The target is the bacillithiol system redox-active protein YtxJ from Bacteroidota.

Target sequence: MNWFKLETFSDYNNMVASSNEEGYFAVAVFKHSTRCPVSMMAKLKMSTTWDIDENKLPLYYLDLIKYREISNQIAVDFDVQHESPQLLVIKNNKCVYHASHGLISVSKVKEVLEIKD

Starting minibinder sequence: QYSEKDFRRFLQFFVDTLKELKKKGLKEAARKFMEENQEIMEKHFPSGKAREEFREAYEKLAQ

This is the structural model for those sequences.
């Protein structure tokens, strides 16, 4: 998996703009804590189960320890309570799927985005 | 320092994910997931009780 990093508000603005790209299914944001074993497991589950074309769904990584201001902005802008770990899928400036901890599911992302195998 | 709440979330997440991978017939993904999470467990949950609970779940699901 190739992660784009969310480290600045410029990165954040570029991510949101990318959610409007016609050639993309959506964009995904993964909130991760590098010190939390549950977050490490969520990242591993994503890397072992992710089968969506990354050229059509850019994946963004947010380090929650370093970039709390960006994490807070996501919760405000998309009206999704912050959790860690958390996956958000954003299409046309709207969060169309979110899940946290063990509920994160690639199959459910595909269902929401109507991605066919 | 680990917390009991974090360990319970970790263990439940581990069990649920392995059951999902096995149900889908993804045996290689399940094996890799088990092995890498054992390393995470040993590093982050040093309690003898926690290690024993994880080992029991791991062995039960390794069948």
């Amino acid at each position: 998996m190739n992660w784009f990093k969310l480290e600045t508000f410029s990165d954040y603005n570029n991510m949101v703009a990318s959610s409007n790209e016609e050639g993309y299914f959506a964009v995904a944001v993964f909130k991760h804590s590098t010190r939390c074993p549950v977050s490490m497991m969520a990242k591993l589950k994503m890397s072992t189960t992710w089968d969506i074309d990354e050229n059509k769904l850019p994946l963004y990584y947010l380090d929650l320890i370093k970039y709390r201001e960006i994490s807070n902005q996501i919760a405000v802008d998309f009206d999704v309570q912050h959790e860690s770990p958390q996956l958000l899928v954003i299409k046309n400036n709207k969060c169309v799927y979110h899940a946290s901890h063990g509920l994160i599911s690639v199959s459910k992302v595909k269902e929401v985005l109507e991605i066919k195998d | 320092q680990y917390s009991e709440k974090d360990f319970r979330r970790f263990l439940q997440f581990f069990v649920d994910t392995l059951k999902e991978l096995k149900k889908k017939g993804l045996k290689e993904a399940a094996r890799k997931f088990m092995e890498e999470n054992q390393e995470i467990m040993e590093k982050h949950f040093p309690s003898g009780k926690a290690r024993e609970e994880f080992r029991e779940a791991y062995e039960k699901l390794a069948q």

All structures and effects on binding here come from computation, not experiment.

## Mutant 1

Changing binder Phe13 to Gly gives a far higher predicted affinity than the starting design. The ring, on helix 1, lies against target Val38, Met41, Ala42, Lys45, His101 and Gly102, whereas glycine only grazes Met41 and Gly102. Elsewhere, binder Asp6, Arg9 and Leu21 gain contacts, while Phe14, Glu20 and Lys24 lose some. Despite its many contacts, the ring probably keeps the helix from seating well. This mutant becomes the reference, on which further changes are made.

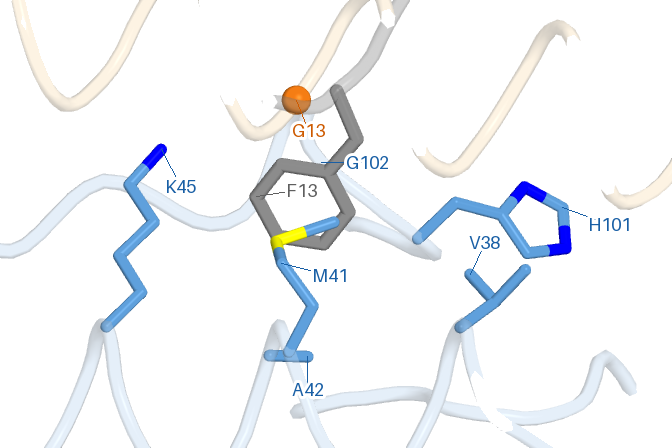
Phe13 to Gly, with the old side chain gray, the new residue orange, and target Val38, Met41, Ala42, Lys45, His101 and Gly102 blue. Dashes in these pictures mark polar contacts in a single prediction; the text counts only contacts that most of the models share.

## Mutant 2

Arg9 to Trp with Lys49 to Glu ranks about level with the reference, which stays. Tryptophan meets target Val38 and His101 just as arginine does, and binder position 49, on helix 3, has no lasting contact with either charge.

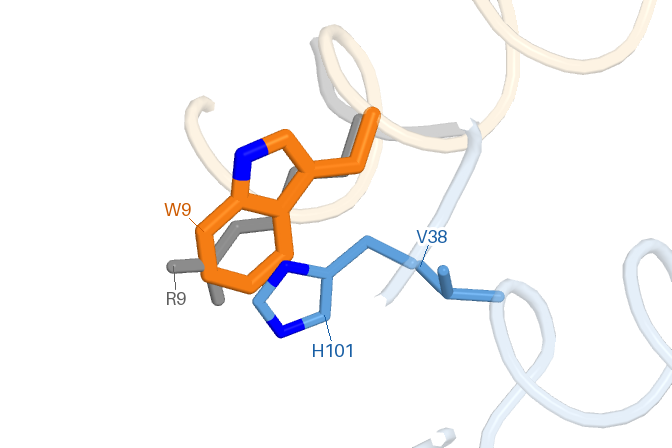
Arg9 to Trp beside target Val38 and His101.

## Mutant 3

The predicted effect of Phe45 to Ile is strongly negative. Both side chains reach from a binder loop to target Pro37, so the contacts do not explain the drop. A flat aromatic face may suit the proline ring better than a branched chain.

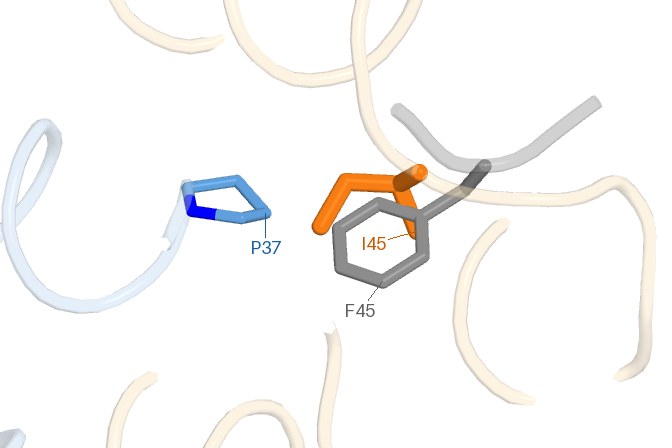
Phe45 to Ile beside target Pro37.

## Mutant 4

With Phe10 to Met and Ile40 to Trp, the design ranks far lower. In the reference, Phe10 touches target Met41, and Ile40 on helix 2 covers target Pro37 and Met40. The mutant cannot be placed reliably. Tryptophan may be too bulky, but neither change is tested alone.

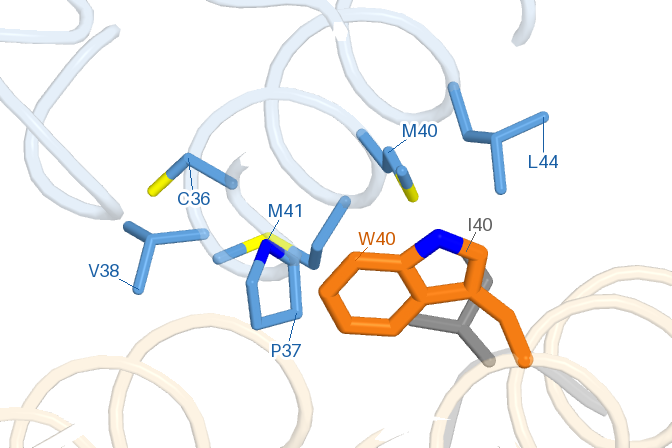
Ile40 to Trp, overlaid on the reference pose, near target Pro37, Met40 and Met41.

## Mutant 5

Ala29 to Lys with Glu39 to Lys is expected to make a stronger binder. On helix 2, alanine scarcely reaches target Thr48, while the longer Lys29 rests against it. Binder Phe33 also gains Thr48, and binder Glu20 hydrogen-bonds to target Ser107. Position 39 has no stable contact, although its charge reversal could contribute. Both changes enter the reference.

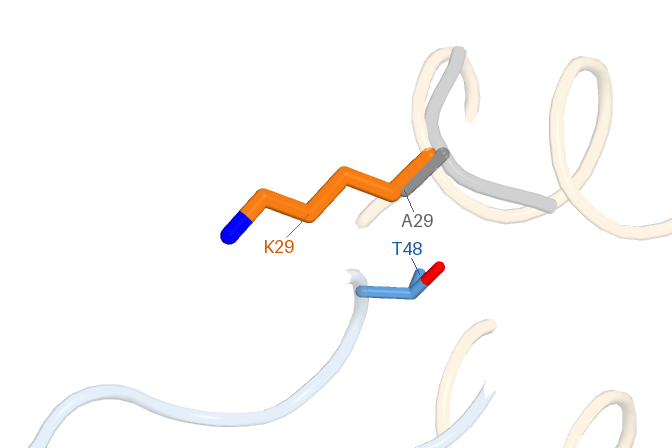
Ala29 to Lys beside target Thr48.

## Mutant 6

After Phe33 to Pro and Glu36 to His, predicted affinity is much lower. The reference's Phe33 spans target Leu44, Lys45 and Thr48, and its Glu36 also meets Leu44. No dependable pose emerges, plausibly because proline removes the ring and disrupts helix 2, though histidine may share the blame.

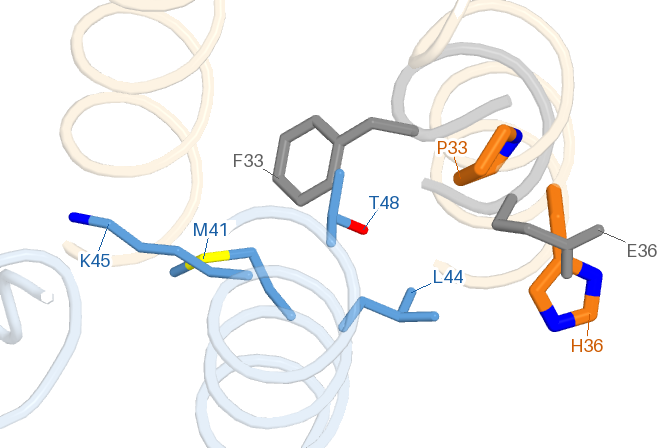
Phe33 to Pro and Glu36 to His, overlaid on the reference pose, near target Leu44, Lys45 and Thr48.

## Mutant 7

Together, Arg9 to Glu, Gly13 to Leu and Phe33 to Ser rank far lower, and the binder's placement becomes uncertain. The changes remove an arginine that hydrogen-bonds to target His101, restore bulk facing target Met41 and Gly102, and take the ring off target Leu44, Lys45 and Thr48. Any of these could be costly.

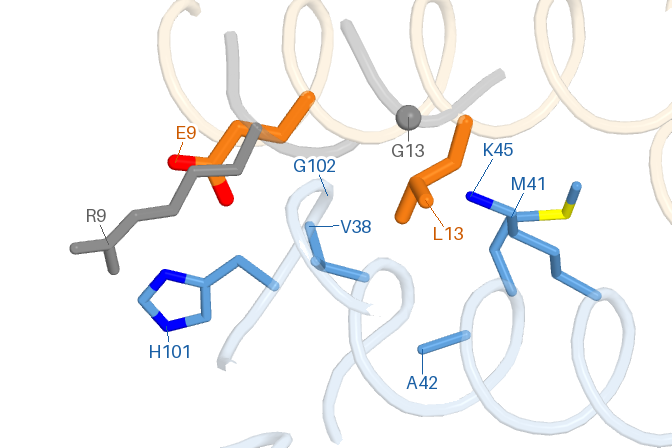
Gly13 to Leu and Arg9 to Glu near target Val38, Met41, His101 and Gly102.

## Mutant 8

Thr17 to Glu has a large negative predicted effect. Threonine on helix 1 sits against target Lys45. Glutamate could in principle pair with that lysine, yet the mutant has no convincing pose. The site seems to need a compact side chain more than an opposite charge.

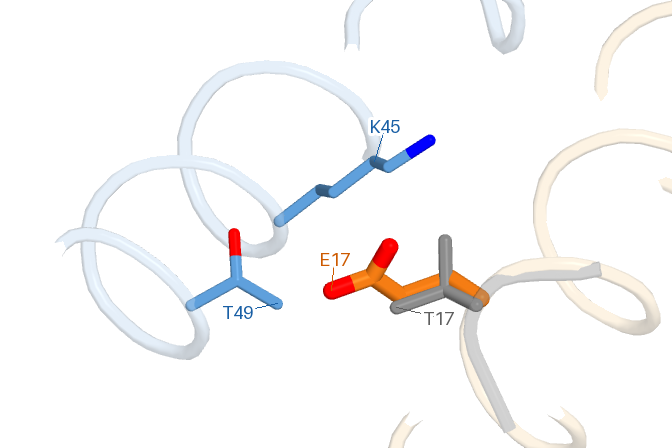
Thr17 to Glu, overlaid on the reference pose, near target Lys45 and Thr49.

## Mutant 9

Combining Ala30 to Lys, Asn37 to Met and Met41 to Gln on binder helix 2 gives higher predicted affinity. Asn37 only brushes target Met41 and Leu44, whereas methionine packs against both, a likely better match for these nonpolar residues. Binder positions 30 and 41 make no persistent contact. Binder Glu20 gains target Thr49 and binder Lys24 forms a salt bridge with target Asp51, while Lys29 loosens from target Thr48. All three changes join the reference, their separate shares unknown.

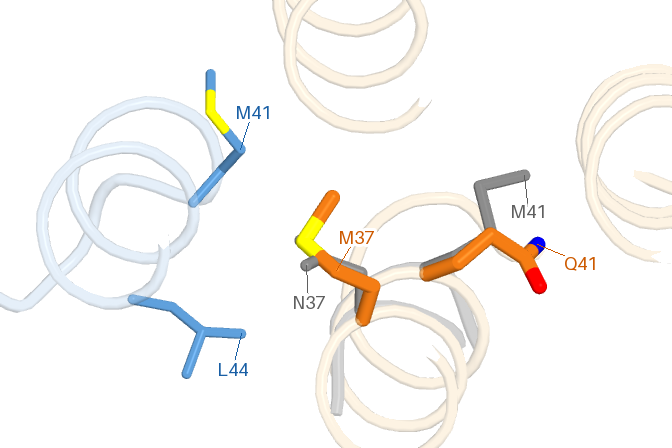
Binder Asn37 to Met and Met41 to Gln, with target Met41 and Leu44.

## Mutant 10

Leu11 to Phe with Lys30 to Ala is expected to give a much weaker binder. Unlike leucine, Phe11 reaches target Met41, while position 30 stays out of contact. The pose shifts, and binder Asp6 and Arg9 leave target Val38, with Arg9 also losing its hydrogen bond. The new packing apparently fails to compensate.

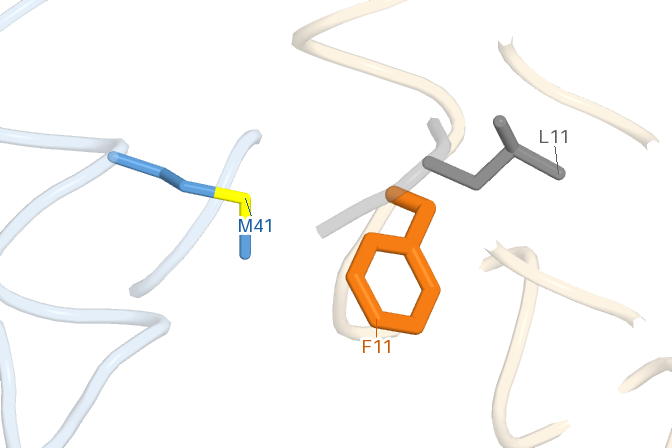
Leu11 to Phe beside target Met41.

## Mutant 11

Phe10 to Ser ranks lower. Serine gives up the ring's contact with target Met41 and hydrogen-bonds to the backbone of target Gly102. The binder moves, bringing its Phe7 and Phe14 onto Met41 but pulling its Asp6 and Arg9 off target Val38. The polar contact seems a poor trade for the original arrangement.

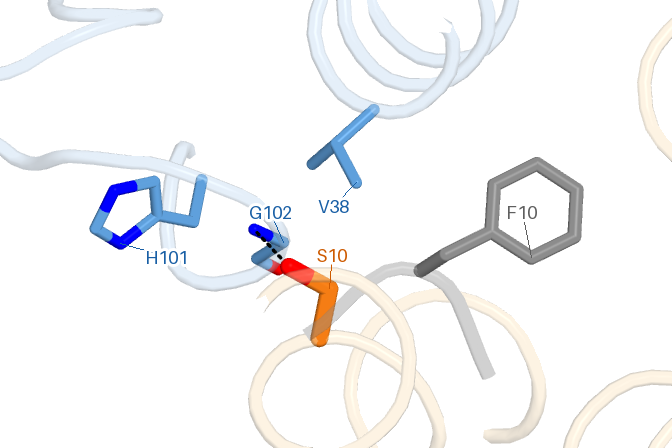
Phe10 to Ser near target Val38, His101 and Gly102, with the reference overlaid on the new pose.

## Mutant 12

For Phe10 to Ala, predicted affinity is far lower. Alanine still touches target Met41 and adds Val38, but binder Arg9, Thr17 and Glu20 lose packing contacts. The larger ring may help position the whole of helix 1.

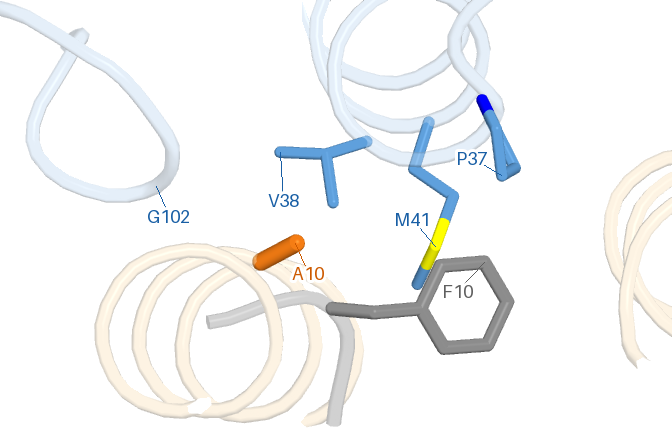
Phe10 to Ala near target Pro37, Val38, Met41 and Gly102.

## Mutant 13

The predicted effect of Gly13 to Ser is roughly neutral. Serine makes fuller contact with target Met41, while binder Arg9, Thr17 and Glu20 lose some packing. There appears to be room for a small side chain, but the reference keeps glycine.

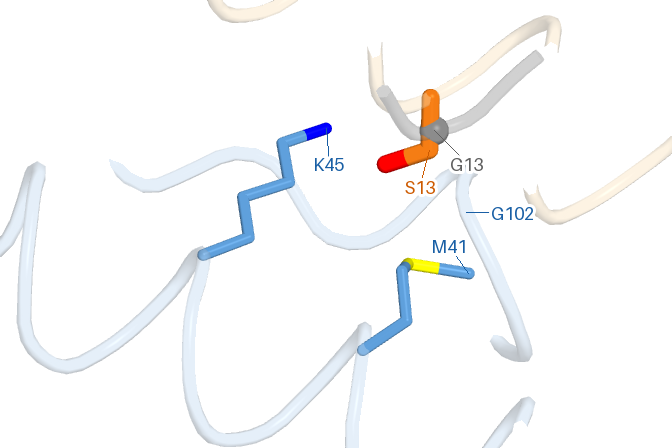
Gly13 to Ser near target Met41, Lys45 and Gly102.

## Mutant 14

A design with Arg9 to Met, Glu36 to Asp and Ile40 to Arg ranks far lower. Met9 still meets target Val38 and His101, without the hydrogen bond, and Asp36 retains target Leu44. Arg40 keeps target Met40 but trades Pro37 for Leu44. Both the missing bond and a charge on this nonpolar patch are plausible costs.

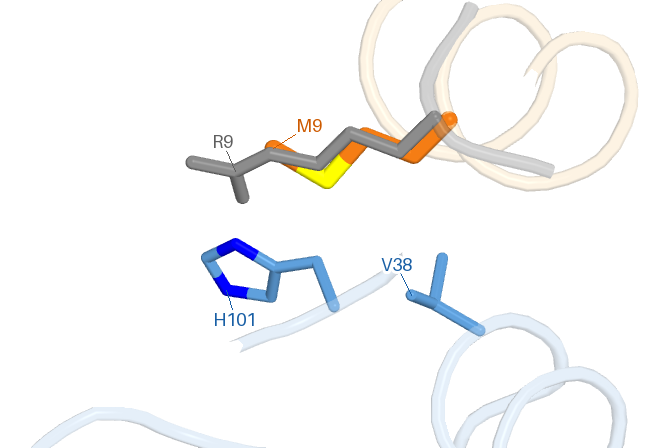
Arg9 to Met beside target Val38 and His101.

## Mutant 15

Arg9 to Leu, Gly13 to Tyr and Leu21 to Gln give much lower predicted affinity, with no trustworthy pose. Leucine cannot reproduce arginine's hydrogen bond to target His101, and glutamine makes the partner of target Thr48 polar. Tyrosine probably crowds target Met41 and Gly102, though its effect is not isolated.

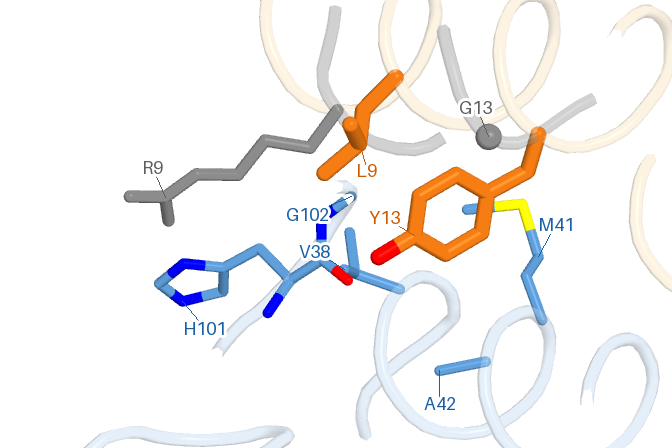
Gly13 to Tyr and Arg9 to Leu near target Val38, Met41, His101 and Gly102.

## Mutant 16

Pairing Phe10 to Arg with Phe45 to Tyr has a strongly negative predicted effect. Arg10 meets target Val38 instead of Met41, while Tyr45 stays on target Pro37. The binder shifts, losing the same Asp6 and Arg9 contacts as with serine at position 10. That resemblance points to Arg10 without clearing Tyr45.

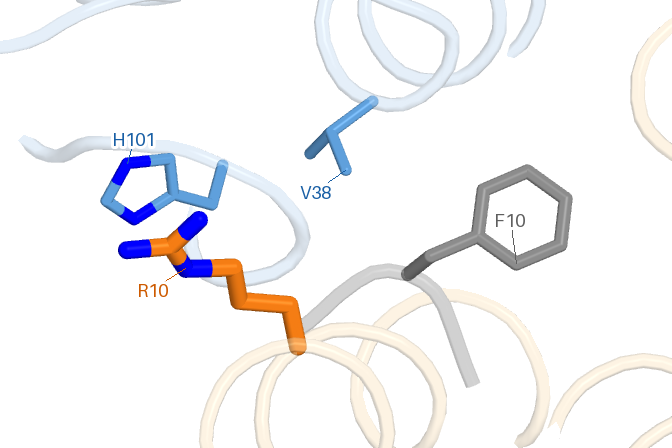
Phe10 to Arg near target Val38 and His101, with the reference overlaid on the new pose.

## Mutant 17

With Leu21 to Ser and Phe33 to Gln, a far weaker binder is expected. Polar side chains replace the nonpolar pair that covers target Leu44, Lys45 and Thr48, and the model finds no clear placement. Lost hydrophobic packing is the likely reason.

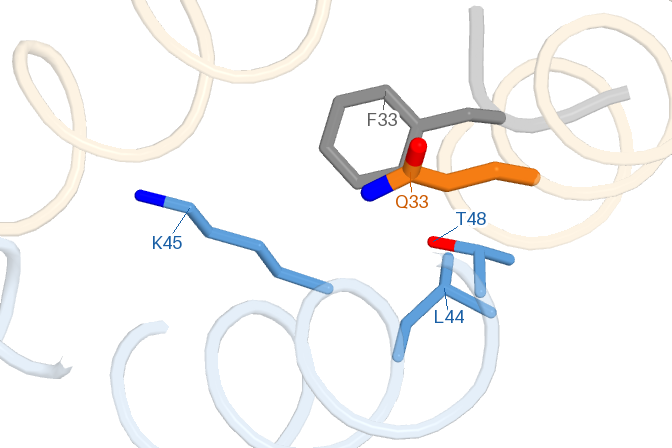
Phe33 to Gln near target Leu44, Lys45 and Thr48.

## Mutant 18

Thr17 to Glu plus Ile40 to Trp ranks far lower. The changes alter the partners of target Lys45, Pro37 and Met40, and leave the pose unresolved. Since Glu17 alone is already very unfavorable, this says little about tryptophan.

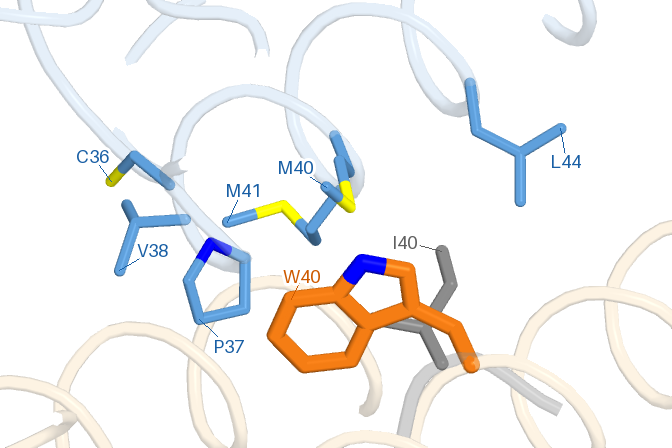
Ile40 to Trp, overlaid on the reference pose, near target Pro37, Met40 and Met41.

## Mutant 19

Leu21 to Arg with Lys29 to Arg leaves predicted affinity much lower. Arg21 exchanges target Thr48 for salt bridges with Asp51 and Asp117, but also approaches the like charge of target Lys110. Arg29 makes no lasting contact. The pose shifts and binder Arg9 loses target Val38 and His101, suggesting that the salt bridges do not repay the disruption.

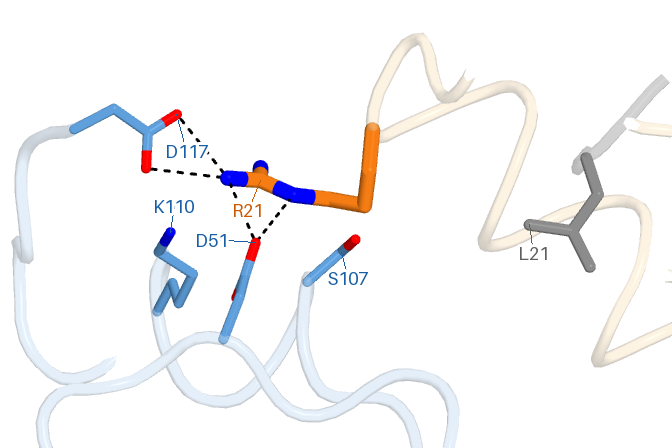
Leu21 to Arg near target Asp51, Ser107, Lys110 and Asp117, with the reference overlaid on the new pose.

## What the target wants

Mutant 9 is the best design overall, ranking far higher than the start, with a confidently predicted interface. It carries Phe13 to Gly, Ala29 to Lys, Ala30 to Lys, Asn37 to Met, Glu39 to Lys and Met41 to Gln.

Final sequence: QYSEKDFRRFLQGFVDTLKELKKKGLKEKKRKFMEEMQKIQEKHFPSGKAREEFREAYEKLAQ

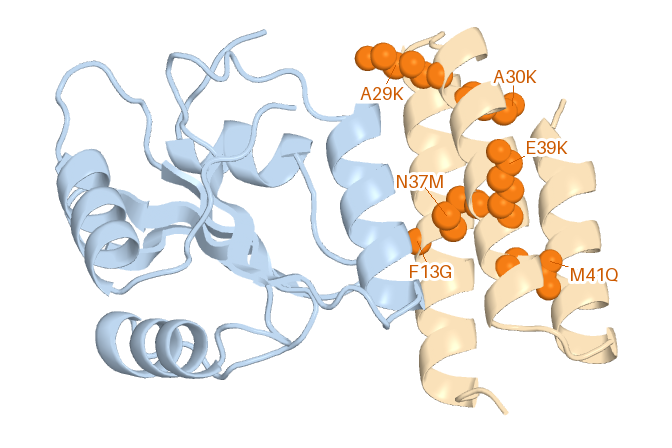
The final complex, with the target pale blue, the binder pale orange and side chains that differ from the start as orange spheres.

On binder helix 1, the predictions favor a very small residue at position 13, glycine or serine, facing target Met41 and Gly102. Around it they favor Phe10 on target Met41 and a compact Thr17 on target Lys45. Binder Arg9 links target Val38 and His101, though tryptophan appears tolerated, and binder Lys24 pairs with target Asp51.

The remaining favored contacts are largely nonpolar: binder Leu21, Phe33 and Met37 along the target helix from Met41 to Thr48, and binder Ile40 and Phe45 around target Pro37. Of these, only Phe45 is tested alone, so the other preferences are less certain.

The predictions disfavor bulk at binder position 13, glutamate at 17, loss of the rings at 10 and 45 and, more tentatively, polar replacements at 21, 33 and 40. They also argue against a new hydrogen bond or salt bridge that comes at the price of shifting the binder from its pose.